# Editing a nanobody against an Aeromonas endonuclease domain protein

The starting design is a 114-residue nanobody, and it has no well-defined position on its target, a PD(D/E)XK endonuclease domain-containing protein from Aeromonas. None of these nanobodies has been made or assayed, so every structure and every effect on binding is computed.

Target sequence: MDNRTIGDAGEYLVAFHLSRRGLSTALMNAGTKGVDILVTDDGKSVVSIQVKTSQGKSQPRQWMVGKHQPSPSANFFYVFCNIWEDLHSEPEMLVVPSDHVSRSVDWNAKVPLFKIQPEEKEKYQDNWNQILCCFSKQQD

Starting nanobody: DVQLQESGGGLVQAGGSLRLSCAASGSNSPFLAMGWWRQAPGKEREFVARITTYGITLLADSVKGRFTISIDSAENTLALQMNRLKPEDTAVYYCFALDVDLYWGQGTQVTVSS

Predicted structure:
């Protein structure tokens, strides 16, 4: 599976999870840097999302985040996805605040990587409430 | 057992100030975020302010410049300083805290008289 198809799958999964929870989503054009998805409930408040997708790897899980360190914001999140080569396995999805990504990545590295530690994973895995609470919504 | 307890609400004249507090108990780890929502009678719940574990804040446009949100890390207590209060700030104010789950307080009444 090529990298573009894997990336598209990750973005569609994020949009699916947010849309099924009652939020409006817009996928950004390929030329828009740093934001893949915009999310709103009322057309006024907006949450920005950057999606990073990998395929089937051993632990610890890691993702390339690009060379540009983000300006942290309470309305900007990364979603890190892992799509297993085994199609019967559910994708991994980590919802991570931009301030955590900004602080935890070595942006001076040749290839900046976000690495998830096993003890941190429970905090971010499938934690869509971080985005929903921006709009007075809750997970089931 | 996470429990949130709001305090500091009450009646105040327009132009006055109030300081709300929210004490959190029963958590073994720091929350990812804490904040405030409010609800006036007959209206939908409205976002007021949020602060993240790293101290990044967000305030609703309607309260920017008047309200300040902070955390006292020594007492694990969330505070909302409300200045230059207006009658339209009249509402029940609910504290929330987020880790994997989203927790809500019982609410505290703020009434701003003209």
């Amino acid at each position: 599976m090529d990298n573009r198809t894997i990336g598209d799958a990750g973005e569609y999964l994020v949009a699916f999870h947010l849309s099924r929870r009652g939020l409006s989503t817009a996928l950004m054009n390929a030329g828009t840097k740093g934001v893949d998805i915009l999310v709103t409930d009322d057309g006024k408040s907006v949450v920005s999302i950057q999606v990073k997708t990998s395929q089937g790897k051993s632990q610890p899980r890691q993702w390339m985040v690009g060379k540009h360190q983000p300006s942290p914001s309470a309305n900007f999140f990364y979603v890190f996805c892992n799509i297993w080569e085994d199609l019967h396995s559910e994708p991994e999805m980590l919802v991570v605040p931009s301030d955590h990504v900004s602080r935890s990545v070595d942006w001076n590295a040749k290839v900046p990587l976000f690495k998830i530690q096993p003890e941190e994973k429970e905090k971010y895995q499938d934690n869509w409430n971080q985005i929903l609470c921006c709009f007075s919504k809750q997970q089931d | 057992d996470v429990q949130l307890q709001e305090s500091g609400g009450g009646l105040v004249q327009a132009g006055g100030s109030l300081r709300l507090s929210c004490a959190a108990s029963g958590s073994n780890s720091p929350f990812l975020a804490m904040g405030w929502w409010r609800q006036a009678p007959g209206k939908e719940r409205e976002f007021v302010a949020r602060i993240t574990t790293y101290g990044i804040t967000l305030l609703a446009d309607s309260v920017k410049g008047r309200f300040t949100i902070s955390i006292d890390s020594a007492e694990n207590t969330l505070a909302l300083q409300m200045n230059r209060l207006k009658p339209e700030d009249t509402a029940v104010y609910y504290c929330f805290a987020l880790d994997v789950d989203l927790y809500w307080g019982q609410g505290t009444q703020v009434t701003v008289s003209s």

Residues are numbered sequentially along each chain, without an antibody numbering scheme. Each mutant is built from and compared with the parent sequence, meaning the best design up to that point.

## The binding loops, CDR1 to CDR3

The first mutant changes the nanobody's Leu58 to Glu in CDR2 and Leu98 to Gln in CDR3. Neither leucine has a known partner on the target. Computed binding goes down. Two hydrophobic side chains have become polar, but the mutant also lacks a settled position, so no contact explains the loss.

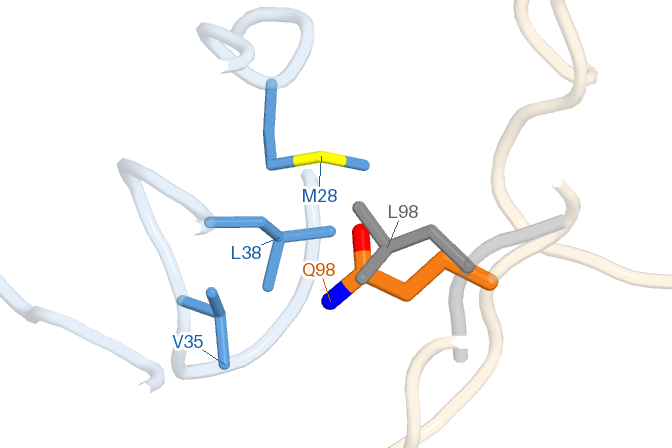
Leu98 to Gln near target Met28, Val35 and Leu38, with the parent laid onto the mutant's pose; in the close-ups the old side chain is gray, the new one orange and target residues blue. Throughout, dashed lines are the polar contacts of just the one model drawn; the text follows the consensus of the predictions, so the two can differ.

The next edit is Tyr54 to Gly in CDR2, where the tyrosine has no assignable contacts. This mutant is predicted to bind more weakly, and its placement stays uncertain. Glycine removes the ring and loosens the backbone, though either change could be responsible.

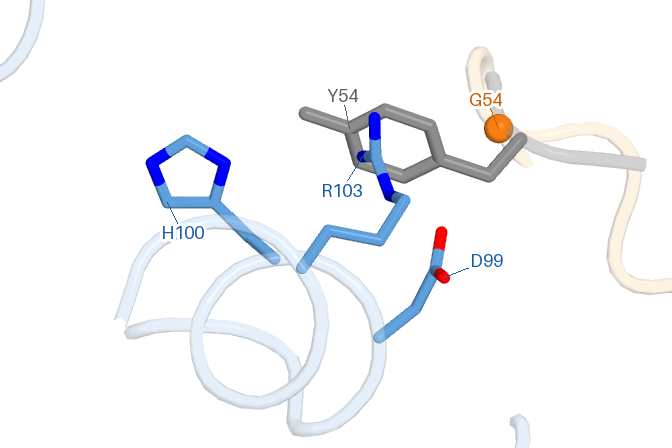
Tyr54 to Gly, with target Asp99, His100 and Arg103.

Leu58 to Asn is then paired with Val100 to Asp in CDR3, again replacing residues with no established partners. The pair is expected to reduce affinity. Asparagine and aspartate need hydrogen bonds to repay the cost of leaving water, and no reliable complex shows them finding any.

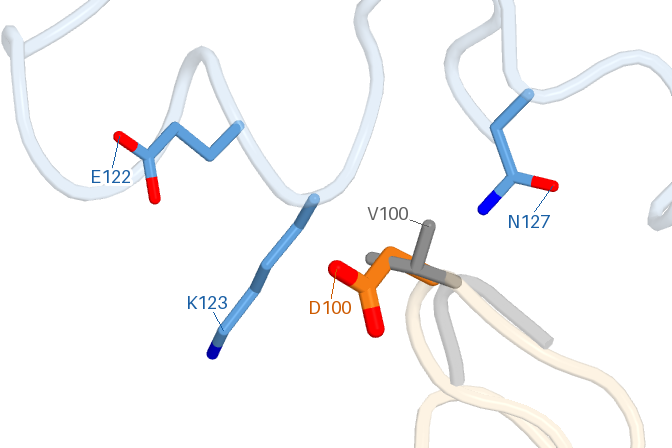
Val100 to Asp, with target Glu122, Lys123 and Asn127.

Tyr54 to Ile exchanges the unplaced aromatic ring for a branched aliphatic group. Computed binding falls, and the nanobody still has no definite site. Keeping a hydrophobic side chain here does not seem to be enough to substitute for tyrosine.

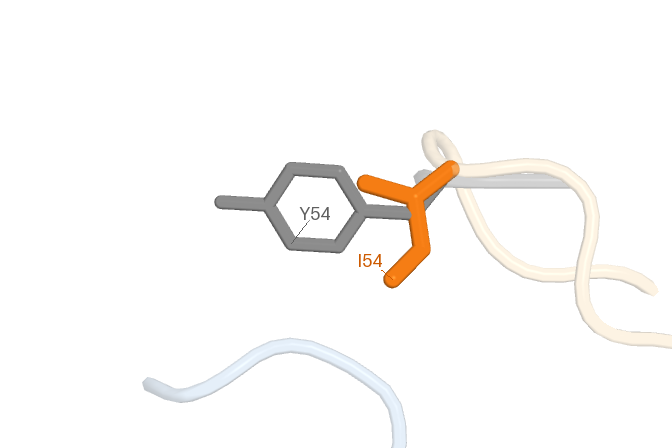
Tyr54 to Ile, with the parent laid onto the mutant's pose and no target residue close enough to draw.

In CDR3, Leu102 to Asn puts an amide in place of a leucine whose contacts are unknown. Weaker binding is predicted. The two side chains are of similar size, so polarity may matter, but there is no dependable interface against which to check this.

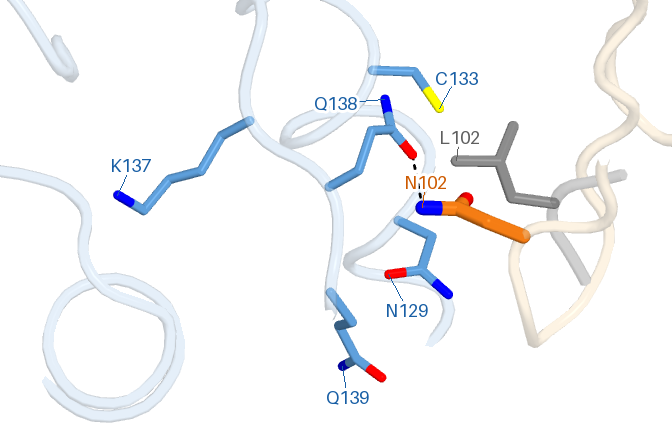
Leu102 to Asn, with target Asn129, Cys133, Lys137, Gln138 and Gln139.

Phe96 to Arg changes the base of CDR3, where the phenylalanine likewise has no defined partner. The edit is expected to lower affinity. A flexible cation is a poor mimic of a flat nonpolar ring, although the unresolved complex leaves the cause open.

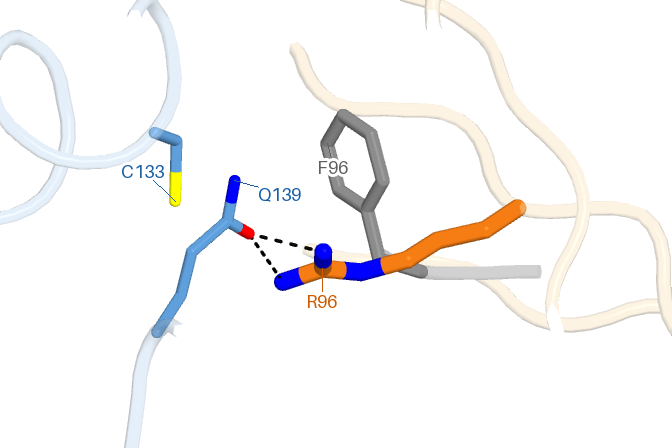
Phe96 to Arg, with target Cys133 and Gln139.

Two CDR2 edits come together in Tyr54 to Gln and Ile56 to Asn. Neither original residue can be located on the target. Computed binding goes down, the loop's new amides find no clear partners, and their separate effects cannot be told apart.

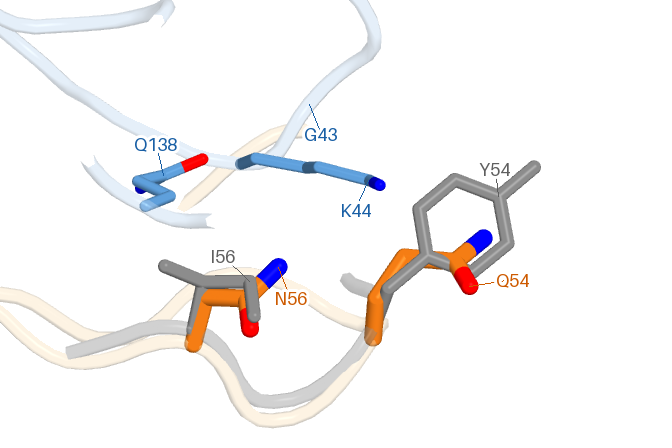
Tyr54 to Gln and Ile56 to Asn near target Gly43, Lys44 and Gln138, with the parent laid onto the mutant's pose.

Ile56 to Arg, made alone, gives the same unplaced position a long, positively charged side chain. The mutant is predicted to bind more weakly. No trustworthy salt bridge emerges, nor any other contact that would account for the result.

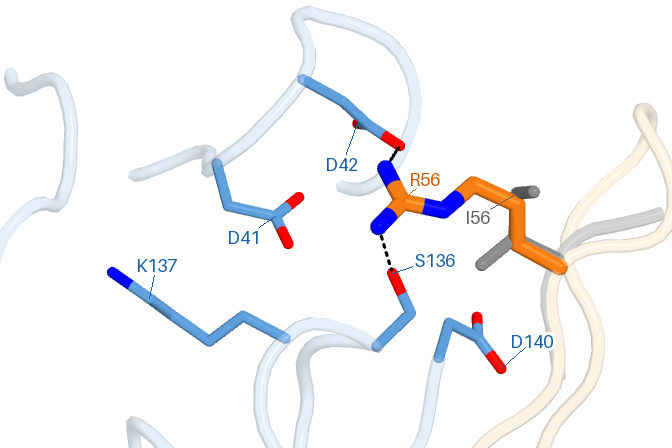
Ile56 to Arg near target Asp41, Asp42, Ser136, Lys137 and Asp140, with the parent laid onto the mutant's pose.

Leu32 to Thr in CDR1 is combined with Tyr54 to Arg, both at positions without known contacts. Together they are expected to reduce affinity. The binding site remains ambiguous, and the loss could come from either loop.

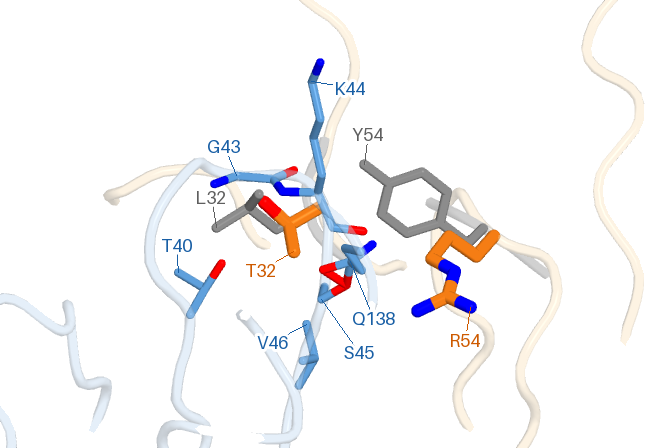
Leu32 to Thr and Tyr54 to Arg near target Thr40, Gly43 to Val46 and Gln138, with the parent laid onto the mutant's pose.

Val100 to Leu and Leu102 to His alter two CDR3 residues that have no identified neighbours on the target. Computed binding drops. One side chain has grown and the other has become a polar ring, but without a settled complex neither can be blamed. The starting design is still the parent sequence.

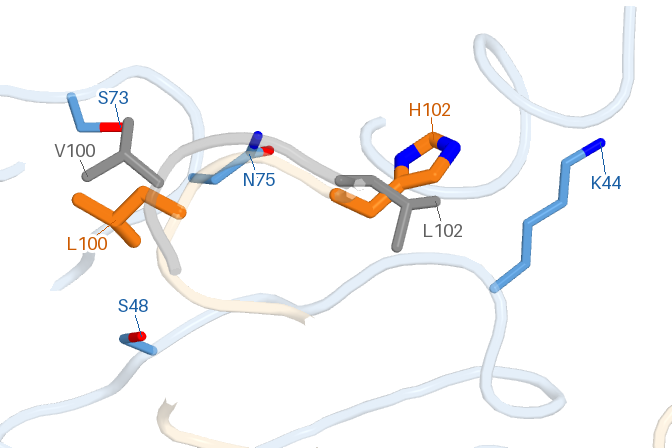
Val100 to Leu and Leu102 to His near target Lys44, Ser48, Ser73 and Asn75, with the parent laid onto the mutant's pose.

## The CDR1 side of the interface and its neighbouring loops

Another mutant joins Leu32 to Asp in CDR1 with Ile56 to Leu in CDR2. Neither outgoing residue has assignable contacts. This design is predicted to bind far more tightly, and it becomes the parent sequence.

The nanobody now occupies a definite site. Its Asp32 lies against target Lys123 and Tyr124, forming a salt bridge with the lysine and a hydrogen bond with target Gln130. Its Leu56 rests on a separate patch made of target Pro72, Ser73 and Asp99.

The carboxylate plausibly suits its site because a positive charge and hydrogen-bond donors surround it, and leucine can use neither. At position 56, moving the branch one carbon away from the backbone may improve the fit against the target's proline-containing loop. Two separated anchors could fix the nanobody's orientation, but the credit belongs to the pair, since neither edit is made alone.

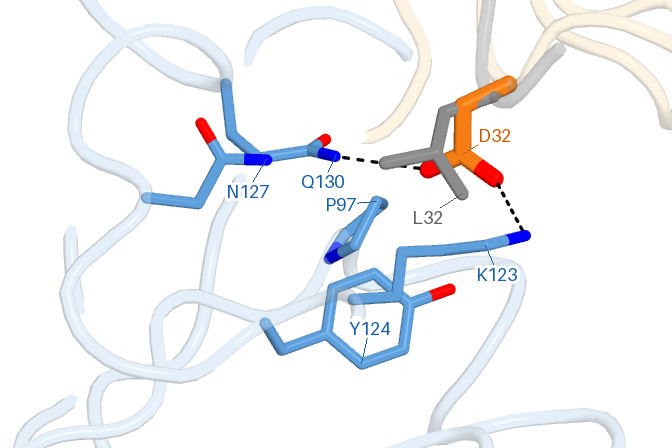
Leu32 to Asp, with target Pro97, Lys123, Tyr124, Asn127 and Gln130.

From this parent sequence come Pro30 to Arg in CDR1 and Leu98 to Val in CDR3. The proline makes no consistent contact, while the leucine lies against target Asn129 and Gln130. Computed binding goes up, and both edits are carried forward.

Arg30 forms a backbone hydrogen bond to target Lys123, and Val98 keeps both of the leucine's neighbours. The nanobody's Asp32 gains close contact with target Pro97 and Gln130. In the framework, Trp37 trades target Cys133 for Phe135, while Phe47 loses target Cys134 and Trp104 loses its packing against target Gln138.

Replacing proline frees the backbone and restores an amide hydrogen, which may matter more than the arginine's charge. The shorter valine may also let the surfaces settle differently. The two contributions are not separated.

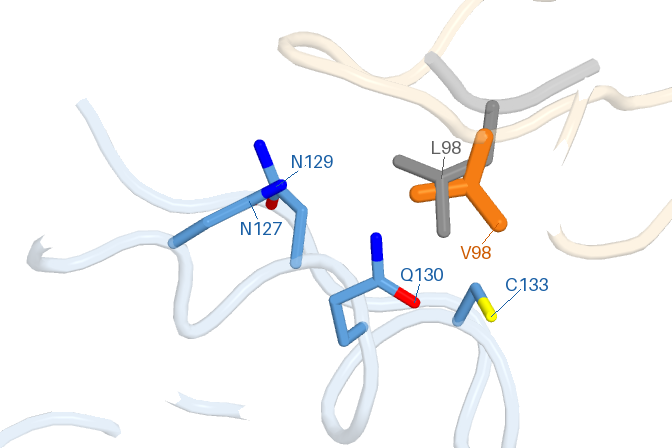
Leu98 to Val, with target Asn127, Asn129, Gln130 and Cys133.

## CDR2 and the target surface around Pro72 and Asp99

The nanobody's Leu56 touches target Pro72, Ser73 and Asp99, and its Leu102 touches target Asn129, Cys133 and Gln138. The next mutant changes Leu56 to Phe and Leu102 to Phe. It is predicted to bind much more weakly and is set aside.

The nanobody no longer has a well-defined position. Phenylalanine keeps the hydrophobic character of leucine but is larger and more rigid, so one or both sites may lack room for a ring.

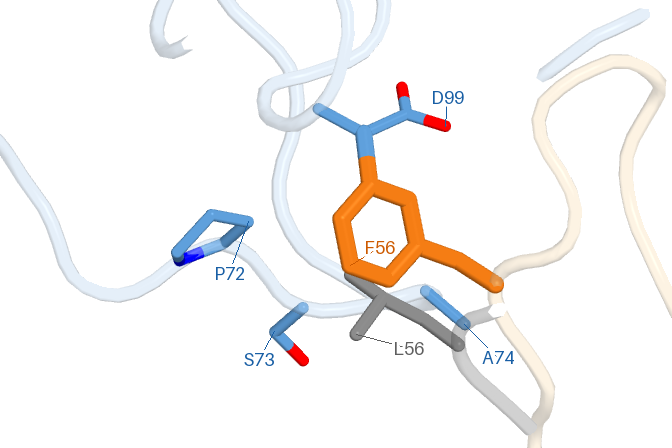
Leu56 to Phe, with target Pro72, Ser73, Ala74 and Asp99.

Asp32 to Ser is then combined with Leu56 to Phe. In the parent sequence, Asp32 contacts target Pro97, forms a salt bridge with target Lys123 and hydrogen-bonds to target Tyr124 and Gln130. Leu56 sits on its patch beside target Pro72. The edits are expected to reduce affinity sharply, and neither is kept.

Once more the complex becomes indeterminate. Serine is short and neutral, so it cannot preserve the salt bridge. However, Phe56 is shared with the previous mutant and could explain both losses, which leaves the cost of removing the aspartate unknown.

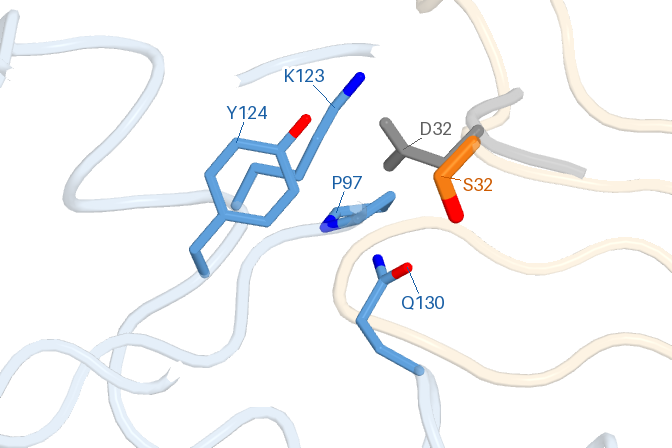
Asp32 to Ser near target Pro97, Lys123, Tyr124 and Gln130, with the mutant laid onto the parent's pose.

Tyr54 to Gly is now paired with Leu58 to Ala. The tyrosine lies across target Asp99, His100 and Arg103, and the leucine meets target Asn75. Computed binding rises, and this mutant becomes the parent sequence.

Gly54 makes a backbone hydrogen bond to target Asp99, while Ala58 only grazes target Ala74 and Asn75. The nanobody's Arg50 gains a hydrogen bond to that asparagine. Trimming two bulky side chains may allow polar groups in CDR2 to reach their partners.

The same glycine edit lowers computed binding when made alone in the starting design. It may help only once the loop is held at this site, or Ala58 may supply the gain. An edit's effect in one background is an unreliable guide to its effect in another.

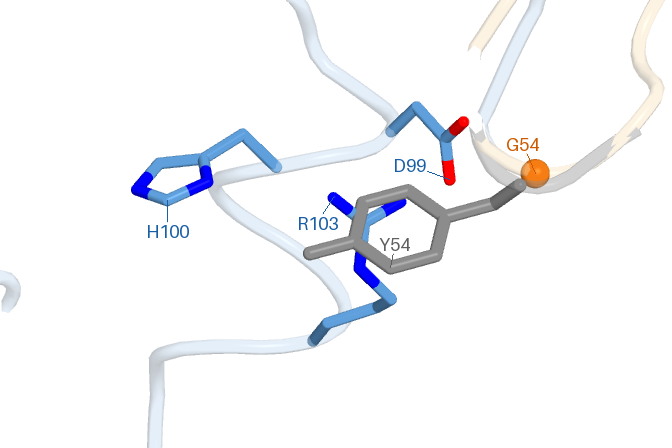
Tyr54 to Gly, with target Asp99, His100 and Arg103.

## Side chains on the CDR3 and CDR2 contact patches

In the current parent sequence, the nanobody's Leu102 contacts just Asn129 on the target. The single edit Leu102 to Ile is expected to enhance affinity, and it is retained.

Ile102 keeps that contact and also reaches target Cys133 and Gln138, as the leucine does in an earlier parent sequence. Nearby, the backbone of the nanobody's Val100 gains a hydrogen bond to target Asn129. Leucine and isoleucine are isomers, so the benefit probably comes from shape. Branching next to the backbone may steady this stretch of CDR3 against the target helix.

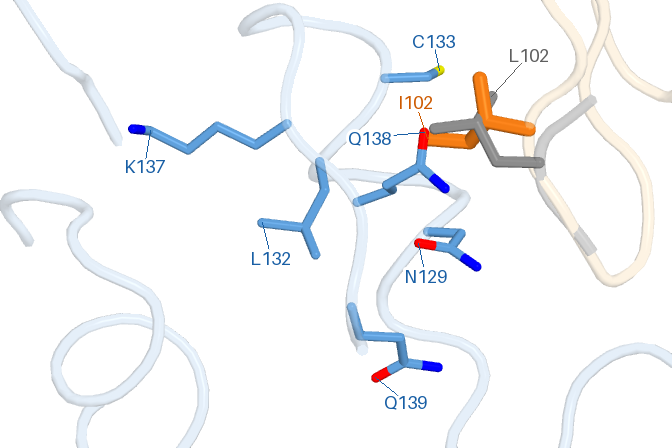
Leu102 to Ile, with target Asn129, Leu132, Cys133, Lys137, Gln138 and Gln139.

Leu56 to Arg replaces the CDR2 side chain resting on target Pro72, Ser73 and Asp99 with a cation. Computed binding goes down steeply, and the edit is discarded.

The nanobody loses its defined position, even though target Asp99 might seem a natural partner for arginine. The site probably favors a compact nonpolar group, and the aspartate already has a hydrogen-bond partner in the nanobody's Gly54. Because this edit stands alone, it shows directly how sensitive the prediction is to position 56.

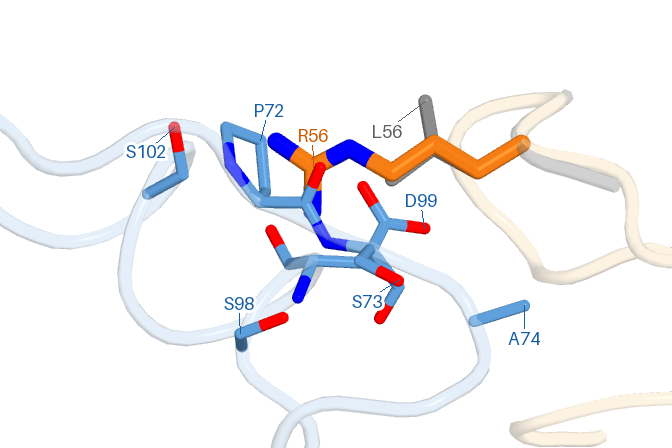
Leu56 to Arg near target Pro72, Ser73, Ala74, Ser98, Asp99 and Ser102, with the mutant laid onto the parent's pose.

## The resulting interface

The best design overall is the Leu102 to Ile mutant, which also carries Arg30, Asp32, Gly54, Leu56, Ala58 and Val98. It has a well-defined modelled interface and is predicted to bind far more tightly than the starting design.

Final nanobody: DVQLQESGGGLVQAGGSLRLSCAASGSNSRFDAMGWWRQAPGKEREFVARITTGGLTALADSVKGRFTISIDSAENTLALQMNRLKPEDTAVYYCFAVDVDIYWGQGTQVTVSS

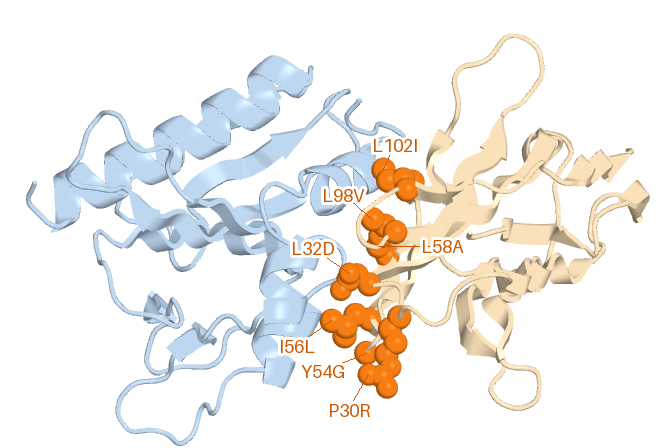
The whole final complex, with the target pale blue, the nanobody pale orange and side chains that differ from the start as orange spheres.

The predictions favor a binder that engages three patches. At target Lys123, Tyr124 and Gln130, they favor a short acidic side chain at nanobody position 32, supported by a backbone hydrogen bond from position 30.

Around target Pro72 to Asn75 and Asp99, they favor leucine at nanobody position 56 and the small pair Gly54 and Ala58. Polar CDR2 groups complete this patch: Arg50 hydrogen-bonds to target Asn75 and the backbone of target Ala74, and Thr52 to target Asp99.

Along the target surface from Asn129 to Gln138, they favor the compact branched side chains of the nanobody's Val98 and Ile102, with CDR3 backbone hydrogen bonds to target Asn127, Asn129 and Gln130. The nanobody's aromatic residues flank them, with Phe96 against target Cys133, Trp37 against target Cys134 to Ser136, and Trp104 hydrogen-bonded to target Gln138.

The clearest thing to avoid is arginine at nanobody position 56. The predictions also disfavor phenylalanine there, serine at 32 and phenylalanine at 102, although these appear only in pairs. Asparagine at 102 and arginine at 96 each lower computed binding in the starting design, which gives a weaker reason to keep those two positions nonpolar.